A nanobody against an FHA domain from Chloroflexota

A loop tyrosine was the landmark of this site on the target, an FHA domain-containing protein from Chloroflexota. Prolines flanked it, and aspartates, arginines and short strands lay nearby. All structures and binding outcomes here were predicted, with no affinity measurements behind them.

Target sequence: MAHMEEISPMPLNHKPAHLVVLASGQSIPLDAPPMTVGRRDDTQIVPYPDINFNDRSVGRRHAIIDKQEGYTIEDLNTPNGTRLNSVLLTPKQKYPLHDGDILKFGAVQVRFEHEL

Starting nanobody, numbered sequentially like the target: QVKLEESGGGLVQAGRSLRLSCAASEHLLSLRAMGWFRQAPGKERESVAVIDIVDSKTSYADSVKGRFTISRDNAKKTLYLQMNSLKPEDTAVYYCAARRPGSFEFGSWGQGTQVTVSS

The two are predicted to dock like this:
């Protein structure tokens, strides 16, 4: 790219952040916070998370990613928990997310990306 | 909580079409997803069609693919289900439902509208 700065400076990033699944490279935009994270039950109407990980280690109602001033993550008291940069999160507490952070929902690892 | 009110149900001959409407009490853009669900006597409620409000992606039960179309009109705060080539097995109470941002479930439901398909 010949020129990287075609947009004017903006207060805080106006582009949505992404989760990149480390195993597959799949990119999931965080374009409509608050967004629910979990494992969908294909045999029932509920749960119906916004971000579905088809992995038994992921709770059906695992976590919420929200955005106020910046992005936050909240574990919903799941059996396998949520880790942020290898640290197990206290359930029901909100933690800030920054570009490059590694989240682990059970066994599923993703990188939070937010280009500022 | 969003109020949802279905209309357009009735008795119809197999092979014919019917269009269901669902009026919402608030702007659809305040919701994350909307859908049509149905329940036949003695059966569990099942999803028929769902539309994501943000990206407009749709999904359908296999039994209705190619015959039913979900759509919406944001200005009228209305969700639609166009049901073509109706079969007797489509007979059910049809429910409109909505899911809010940050929810794991469709938490708002209409009263339902009966669709009866005669052979």
């Amino acid at each position: 790219m010949a020129h990287m700065e075609e947009i004017s400076p903006m207060p805080l990033n106006h582009k949505p952040a992404h989760l990149v699944v480390l195993a597959s490279g799949q990119s999931i935009p965080l374009d409509a916070p608050p967004m629910t994270v979990g494992r969908r039950d294909d045999t029932q109407i509920v749960p119906y998370p916004d971000i579905n990980f088809n992995d038994r280690s992921v709770g059906r109602r695992h976590a919420i990613i929200d955005k106020q001033e910046g992005y936050t993550i909240e574990d919903l008291n799941t059996p396998n928990g949520t880790r942020l940069n290898s640290v197990l999160l206290t359930p029901k507490q909100k933690y800030p997310l920054h570009d490059g952070d590694i989240l682990k929902f059970g066994a599923v690892q993703v990188r939070f990306e937010h280009e500022l | 909580q969003v109020k949802l009110e279905e209309s357009g149900g009735g008795l119809v001959q197999a092979g014919r079409s019917l269009r269901l409407s669902c009026a919402a009490s608030e702007h659809l853009l305040s919701l994350r997803a909307m859908g049509w669900f149905r329940q036949a006597p003695g059966k569990e409620r099942e999803s028929v069609a769902v539309i994501d409000i943000v990206d407009s992606k749709t999904s359908y039960a296999d039994s209705v693919k190619g015959r039913f179309t979900i759509s919406r009109d944001n200005a009228k705060k209305t969700l639609y289900l166009q049901m073509n080539s109706l079969k007797p097995e489509d007979t059910a109470v049809y429910y409109c439902a909505a899911r809010r941002p940050g929810s794991f479930e469709f938490g708002s439901w209409g009263q339902g509208t009966q669709v009866t398909v005669s052979s």

The target's Tyr48 met the binder's Val50, Arg99, Phe104 and Phe106, while binder framework residues covered the target's Ile45. Each mutant was built on the best design so far, called the working design, and compared with it. Every replacement was in the binder.

The first mutant was R32K+R99K. Arg32 in CDR1 and Arg99 in CDR3 both formed salt bridges with the target's Asp50, and Arg99 also touched Tyr48 and hydrogen-bonded to its backbone. This variant was predicted to bind about as well as the working design, which stayed unchanged. Lys99 kept its salt bridge but lost the hydrogen bond, while Lys32 traded its bridge for a bond to the Asp50 backbone. New contacts from the binder's Ala33, Pro101 and Gly102 may have offset the losses.

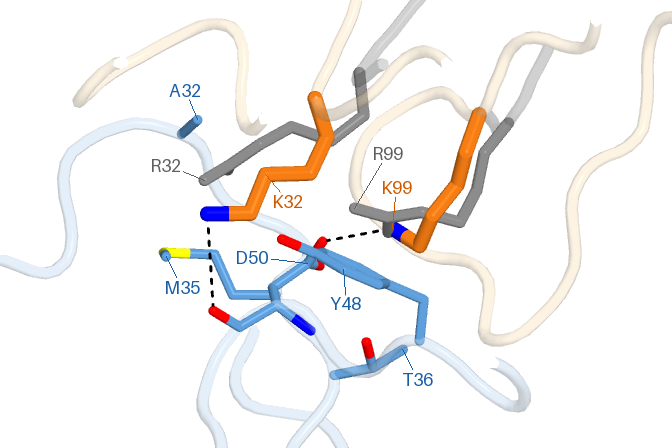
R32K+R99K near target Ala32, Tyr48 and Asp50, with old side chains gray, new ones orange and target residues blue. Dashes in these pictures mark polar contacts in a single prediction; the description keeps to bonds found in a majority of the models.

D52R reversed the charge of a CDR2 residue that had no steady contact with the target. With this replacement, predicted affinity rose, and it was kept. Arg52 formed a salt bridge with the target's Asp31, a plausible source of the gain, although the binder's Asp55 now sat near that same negative charge. The binder's Arg32 gained hydrogen bonds to the backbone of target Ala32 and Pro34, while Gly102 lost its bond to Pro34.

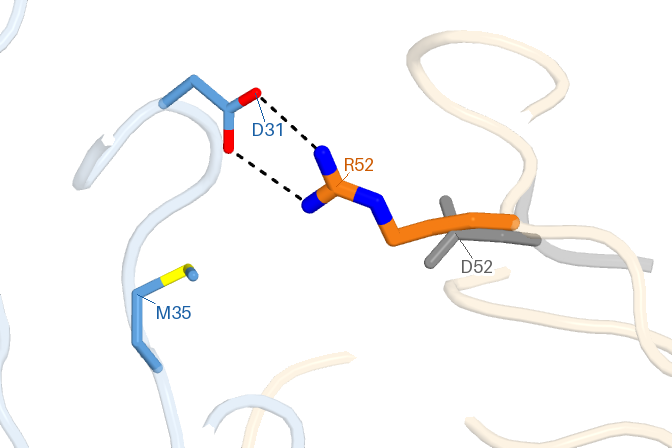
D52R with target Asp31 and Met35.

The binder was next changed by F104M. Phe104 in CDR3 nestled among the target's Thr36, Val37, Pro47, Pro49, Arg61 and Leu76, its backbone bonded to that of Tyr48. What followed was a large impairment of modelled binding. The mutant could not be placed reliably on the target, suggesting that a flexible methionine could not fill this pocket as a flat, rigid ring did.

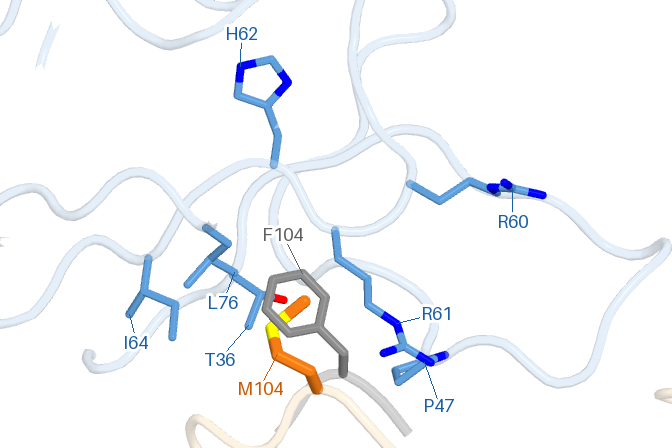
F104M among target Thr36, Pro47, Arg61 and Leu76.

S103Y enlarged the neighboring CDR3 serine, which only grazed the target's Thr36 and Tyr48. In computed binding, it made the binder inferior to the working design. The tyrosine brushed the same residues just as lightly, so the contacts did not explain the drop.

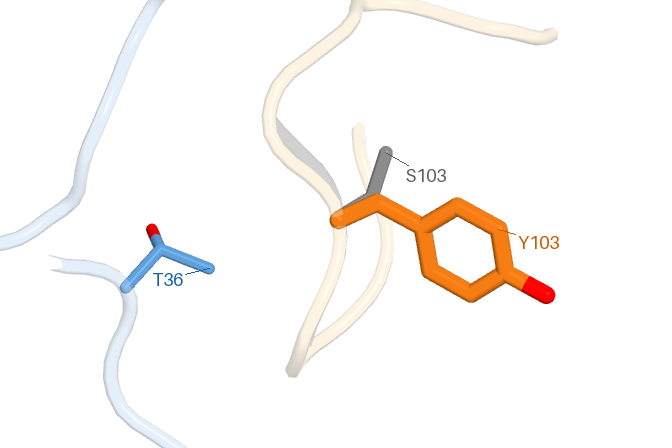
S103Y beside target Thr36.

R52K+F106Y altered the arginine paired with the target's Asp31 and the CDR3 phenylalanine resting on Tyr48. This variant was a worse predicted binder than the working design. Tyr106 still met Tyr48, but Lys52 found no steady partner, and the binder's Val50 lost touch with Tyr48. The shorter lysine may have failed to reach Asp31, though neither replacement was tested alone.

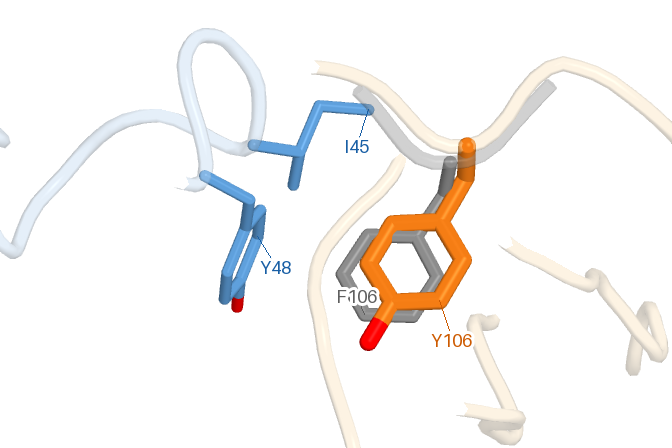
F106Y with target Ile45 and Tyr48.

V50Y put an aromatic ring in CDR2, where valine lay against the target's Tyr48. With it, expected affinity fell. Tyr50 touched the same residue and gained no other partner, so the extra bulk may simply have fitted less well.

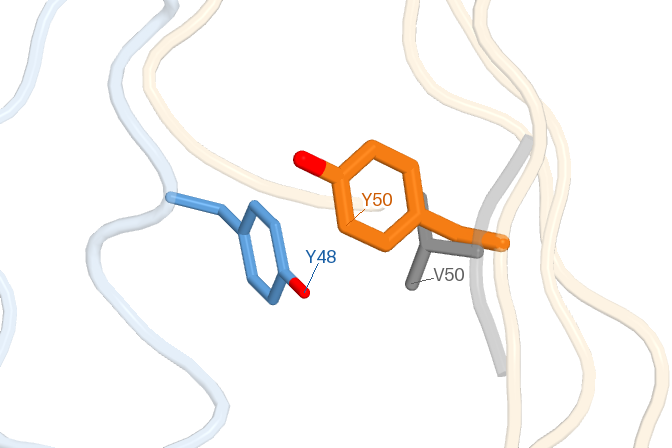
V50Y next to target Tyr48.

S103G removed the serine side chain that skimmed the target's Thr36 and Tyr48. The predicted result was a severe loss of binding, even though Gly103 made a backbone hydrogen bond to Thr36. Glycine may have loosened the loop carrying Phe104, a cost the contacts would not show.

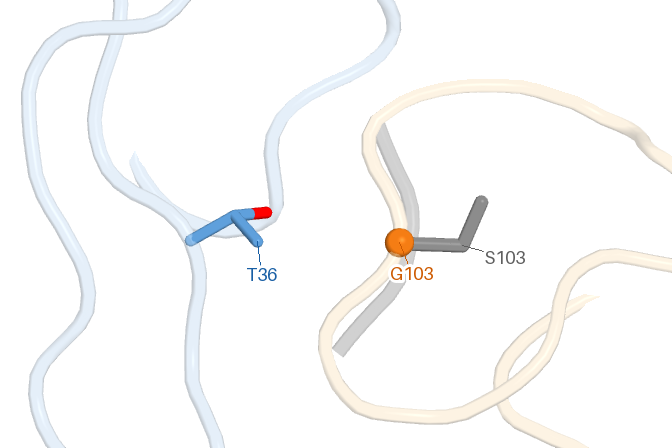
S103G beside target Thr36.

L29S exchanged a CDR1 leucine with no lasting target contact for a small polar residue. In modelled binding, this made the binder superior to the working design, and Ser29 was carried forward. The serine made no steady contact either, so any benefit was presumably indirect, perhaps through the shape of CDR1.

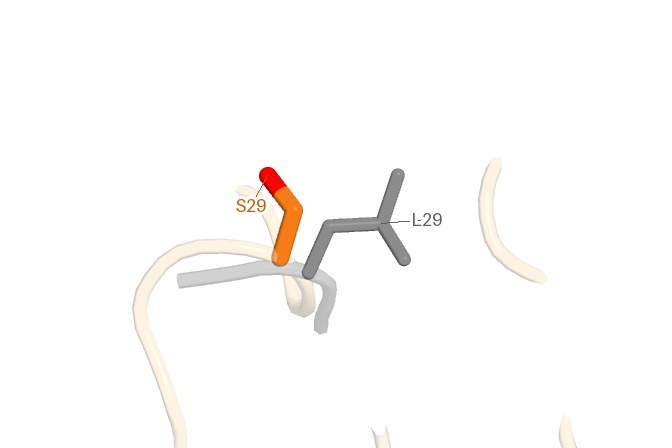
L29S, with no target residue close enough to be drawn.

S103N+F106I replaced the serine at the edge of the target's Thr36 and Tyr48, and the ring leaning on Tyr48. The mutant was predicted to be a far worse binder than the working design. Asn103 only brushed Thr36, and Ile106 left Tyr48 for glancing contact with Ile45 and Val46. Losing the aromatic contact was a likely cost, but the asparagine could have contributed.

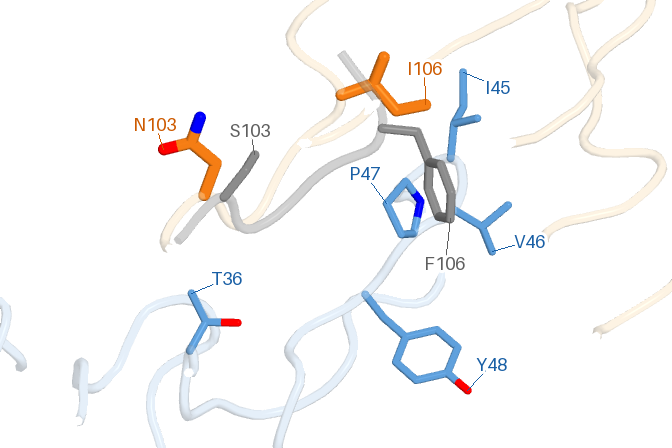
S103N+F106I with target Thr36, Ile45, Val46 and Tyr48.

S103Y was tried again, now alongside Ser29, with the old serine still in faint contact with the target's Thr36 and Tyr48. Predicted affinity fell, as before. The tyrosine again made only marginal contact with those residues, leaving the loss unexplained.

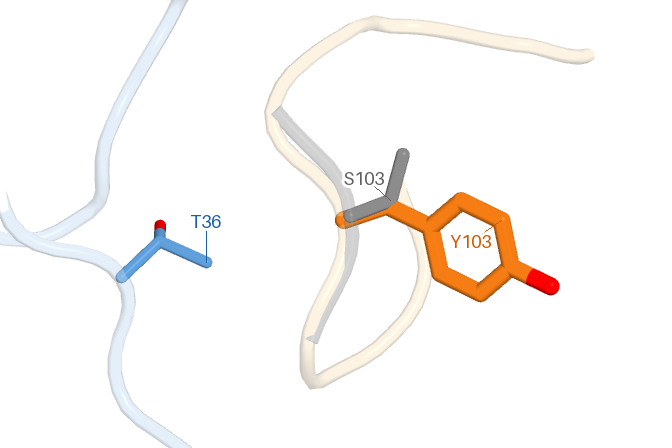
S103Y near target Thr36.

The binder was then changed by R32I. Arg32 held the target's Asp50 in a salt bridge, lay against Ala32 and hydrogen-bonded to the backbone of Ala32 and Pro34. A large impairment of computed binding followed. Ile32 retained only the contact with Ala32, which the binder's Val54 lost. The binder's Gly102 and Ser103 gained backbone bonds to Pro34 and Thr36, but these apparently could not make up for a side chain unable to hydrogen-bond.

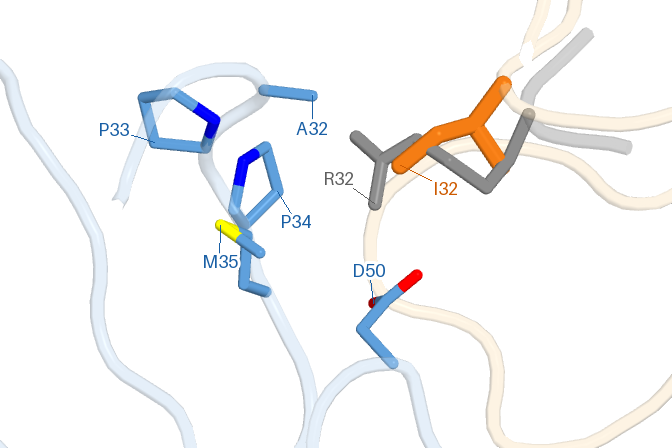
R32I with target Ala32, Pro34 and Asp50.

R52D+P101A returned aspartate to the position paired with the target's Asp31 and replaced the CDR3 proline lying on Pro34. In predicted binding, the pair left the binder far inferior to the working design. Ala101 still touched Pro34, but Asp52 had no steady partner. The binder's Arg32 took up Asp31 and gave up its bonds to the target backbone, while Gly102 and Ser103 gained backbone bonds. The lost Arg52 bridge probably mattered, and removing proline may also have relaxed the loop.

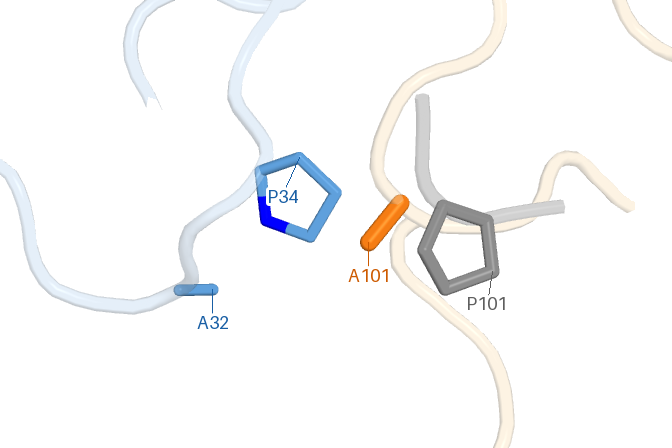
P101A with target Ala32 and Pro34.

R32Q+S103Y changed the arginine that engaged the target's Ala32, Pro34 and Asp50, together with the serine grazing Thr36 and Tyr48. This variant was a better predicted binder and became the working design. Gln32 preserved the bonds to the Ala32 and Pro34 backbone and hydrogen-bonded to Asp50 in place of the salt bridge. Tyr103 made a backbone bond to Thr36 and Gly102 regained its bond to Pro34, although Arg99 no longer lay against Tyr48. Hydrogen bonding thus seemed to matter more than charge at position 32. Since S103Y alone had been unfavorable, either glutamine outweighed it or the two worked together.

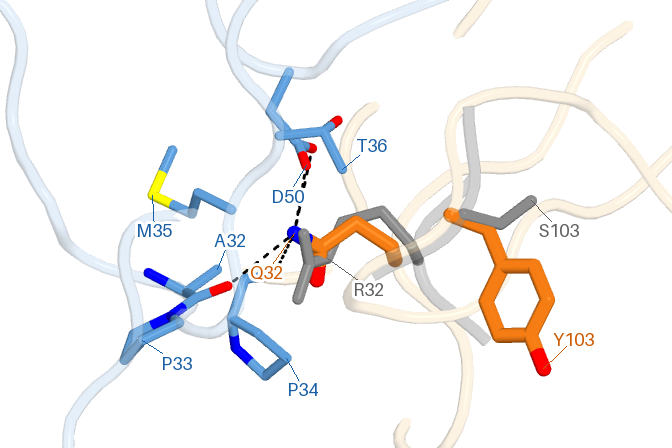
R32Q+S103Y with target Ala32, Pro34, Thr36 and Asp50.

Q32I+R52Q replaced the glutamine bonded to the target's Ala32, Pro34 and Asp50, and the arginine bridging to Asp31. Expected affinity fell sharply, and no dependable bound arrangement emerged. Isoleucine lacked side-chain hydrogen bonds and glutamine lacked a charge for Asp31, so both polar attachments were probably weakened.

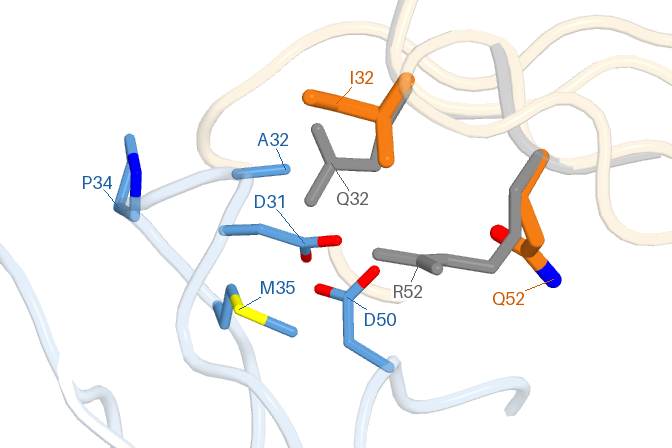
Q32I+R52Q laid onto the earlier design's pose, near target Asp31, Ala32, Pro34 and Asp50.

The binder was changed in CDR3 by R100Y+E105D. Arg100 had no steady target contact, while Glu105 touched the target's Val46 and formed a salt bridge with Arg61. Modelled binding was enhanced, and both replacements were kept. Asp105 held the bridge but left Val46, Tyr100 made no steady contact, and framework Ser47 gained a hydrogen bond to the target's Arg40. The binder may have settled differently, but neither replacement could be credited alone.

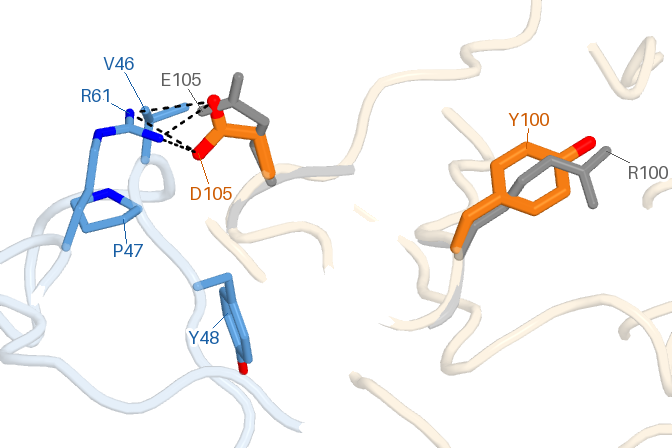
R100Y+E105D with target Val46, Tyr48 and Arg61.

V54R+F104Q replaced the CDR2 valine touching the target's Ala32 and the phenylalanine in the pocket between Thr36, Pro47 and Leu76. In computed binding, this made the binder far inferior to the working design, and its position on the target became uncertain. As with methionine, loss of the ring was the likely cause, leaving the effect of Arg54 unknown.

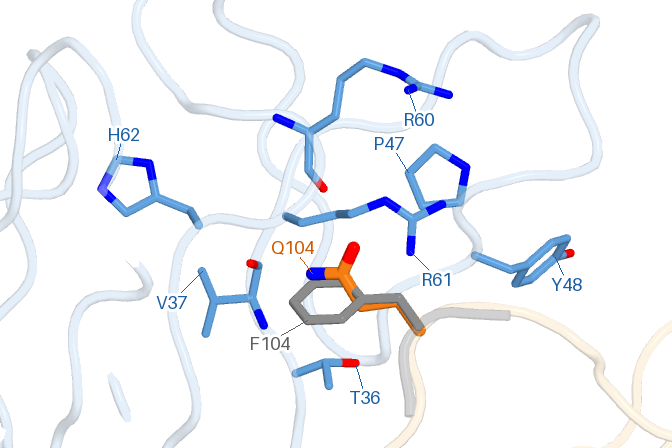
F104Q laid onto the earlier design's pose, among target Thr36, Val37, Pro47 and Arg61.

P101D+F106W altered the residues resting on the target's Pro34 and Tyr48, respectively. The mutant was a much worse predicted binder than the working design and yielded no trustworthy complex. Aspartate put a charge where a nonpolar contact had been, and tryptophan may have been too large; either could have been responsible.

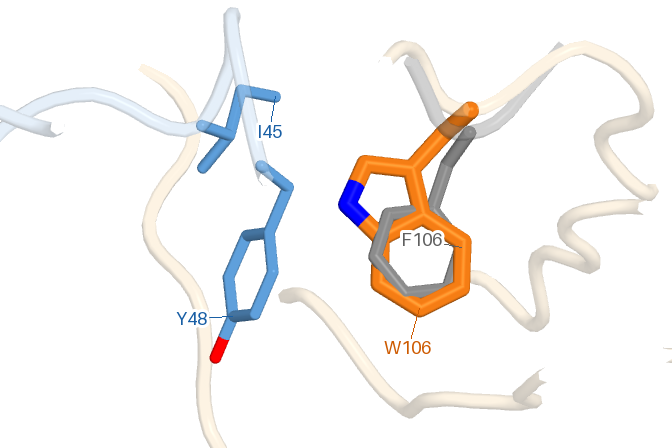
F106W laid onto the earlier design's pose, beside target Ile45 and Tyr48.

The best design overall carried L29S+R32Q+D52R+R100Y+S103Y+E105D. It was predicted to bind far better than the starting nanobody, with a confidently modelled interface.

Final sequence: QVKLEESGGGLVQAGRSLRLSCAASEHLSSLQAMGWFRQAPGKERESVAVIRIVDSKTSYADSVKGRFTISRDNAKKTLYLQMNSLKPEDTAVYYCAARYPGYFDFGSWGQGTQVTVSS

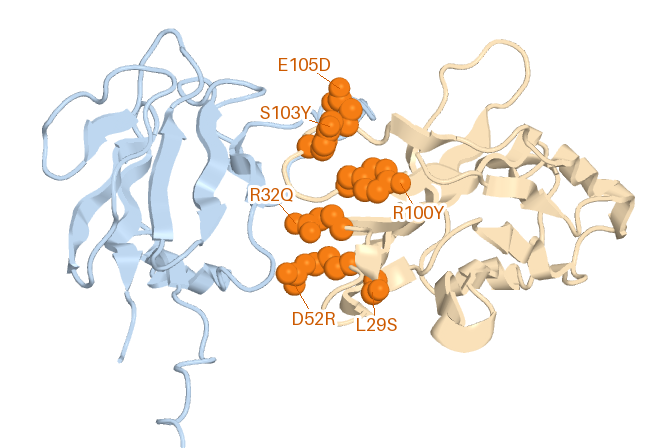
The final complex, with the target pale blue, the binder pale orange and side chains that differ from the start as orange spheres.

For this target, the predictions favored a binder with Phe104 in the largely nonpolar pocket, Val50 and Phe106 against the target's Tyr48, and Pro101 against its Pro34, with the framework covering Ile45. Around that core they favored arginine at binder position 52 for the target's Asp31, a positive side chain at 99 for Asp50, an acid at 105 for Arg61, and a hydrogen-bonding residue such as glutamine at 32. Ser29 helped without a steady contact, whereas Tyr103 and Tyr100 were supported only in combination with Gln32 and Asp105, respectively. The predictions argued against losing the ring at 104, isoleucine at 32, glycine at 103 and tyrosine at 50. They also disfavored every mutant that replaced Arg52, Pro101 or Phe106, although those were changed only in pairs.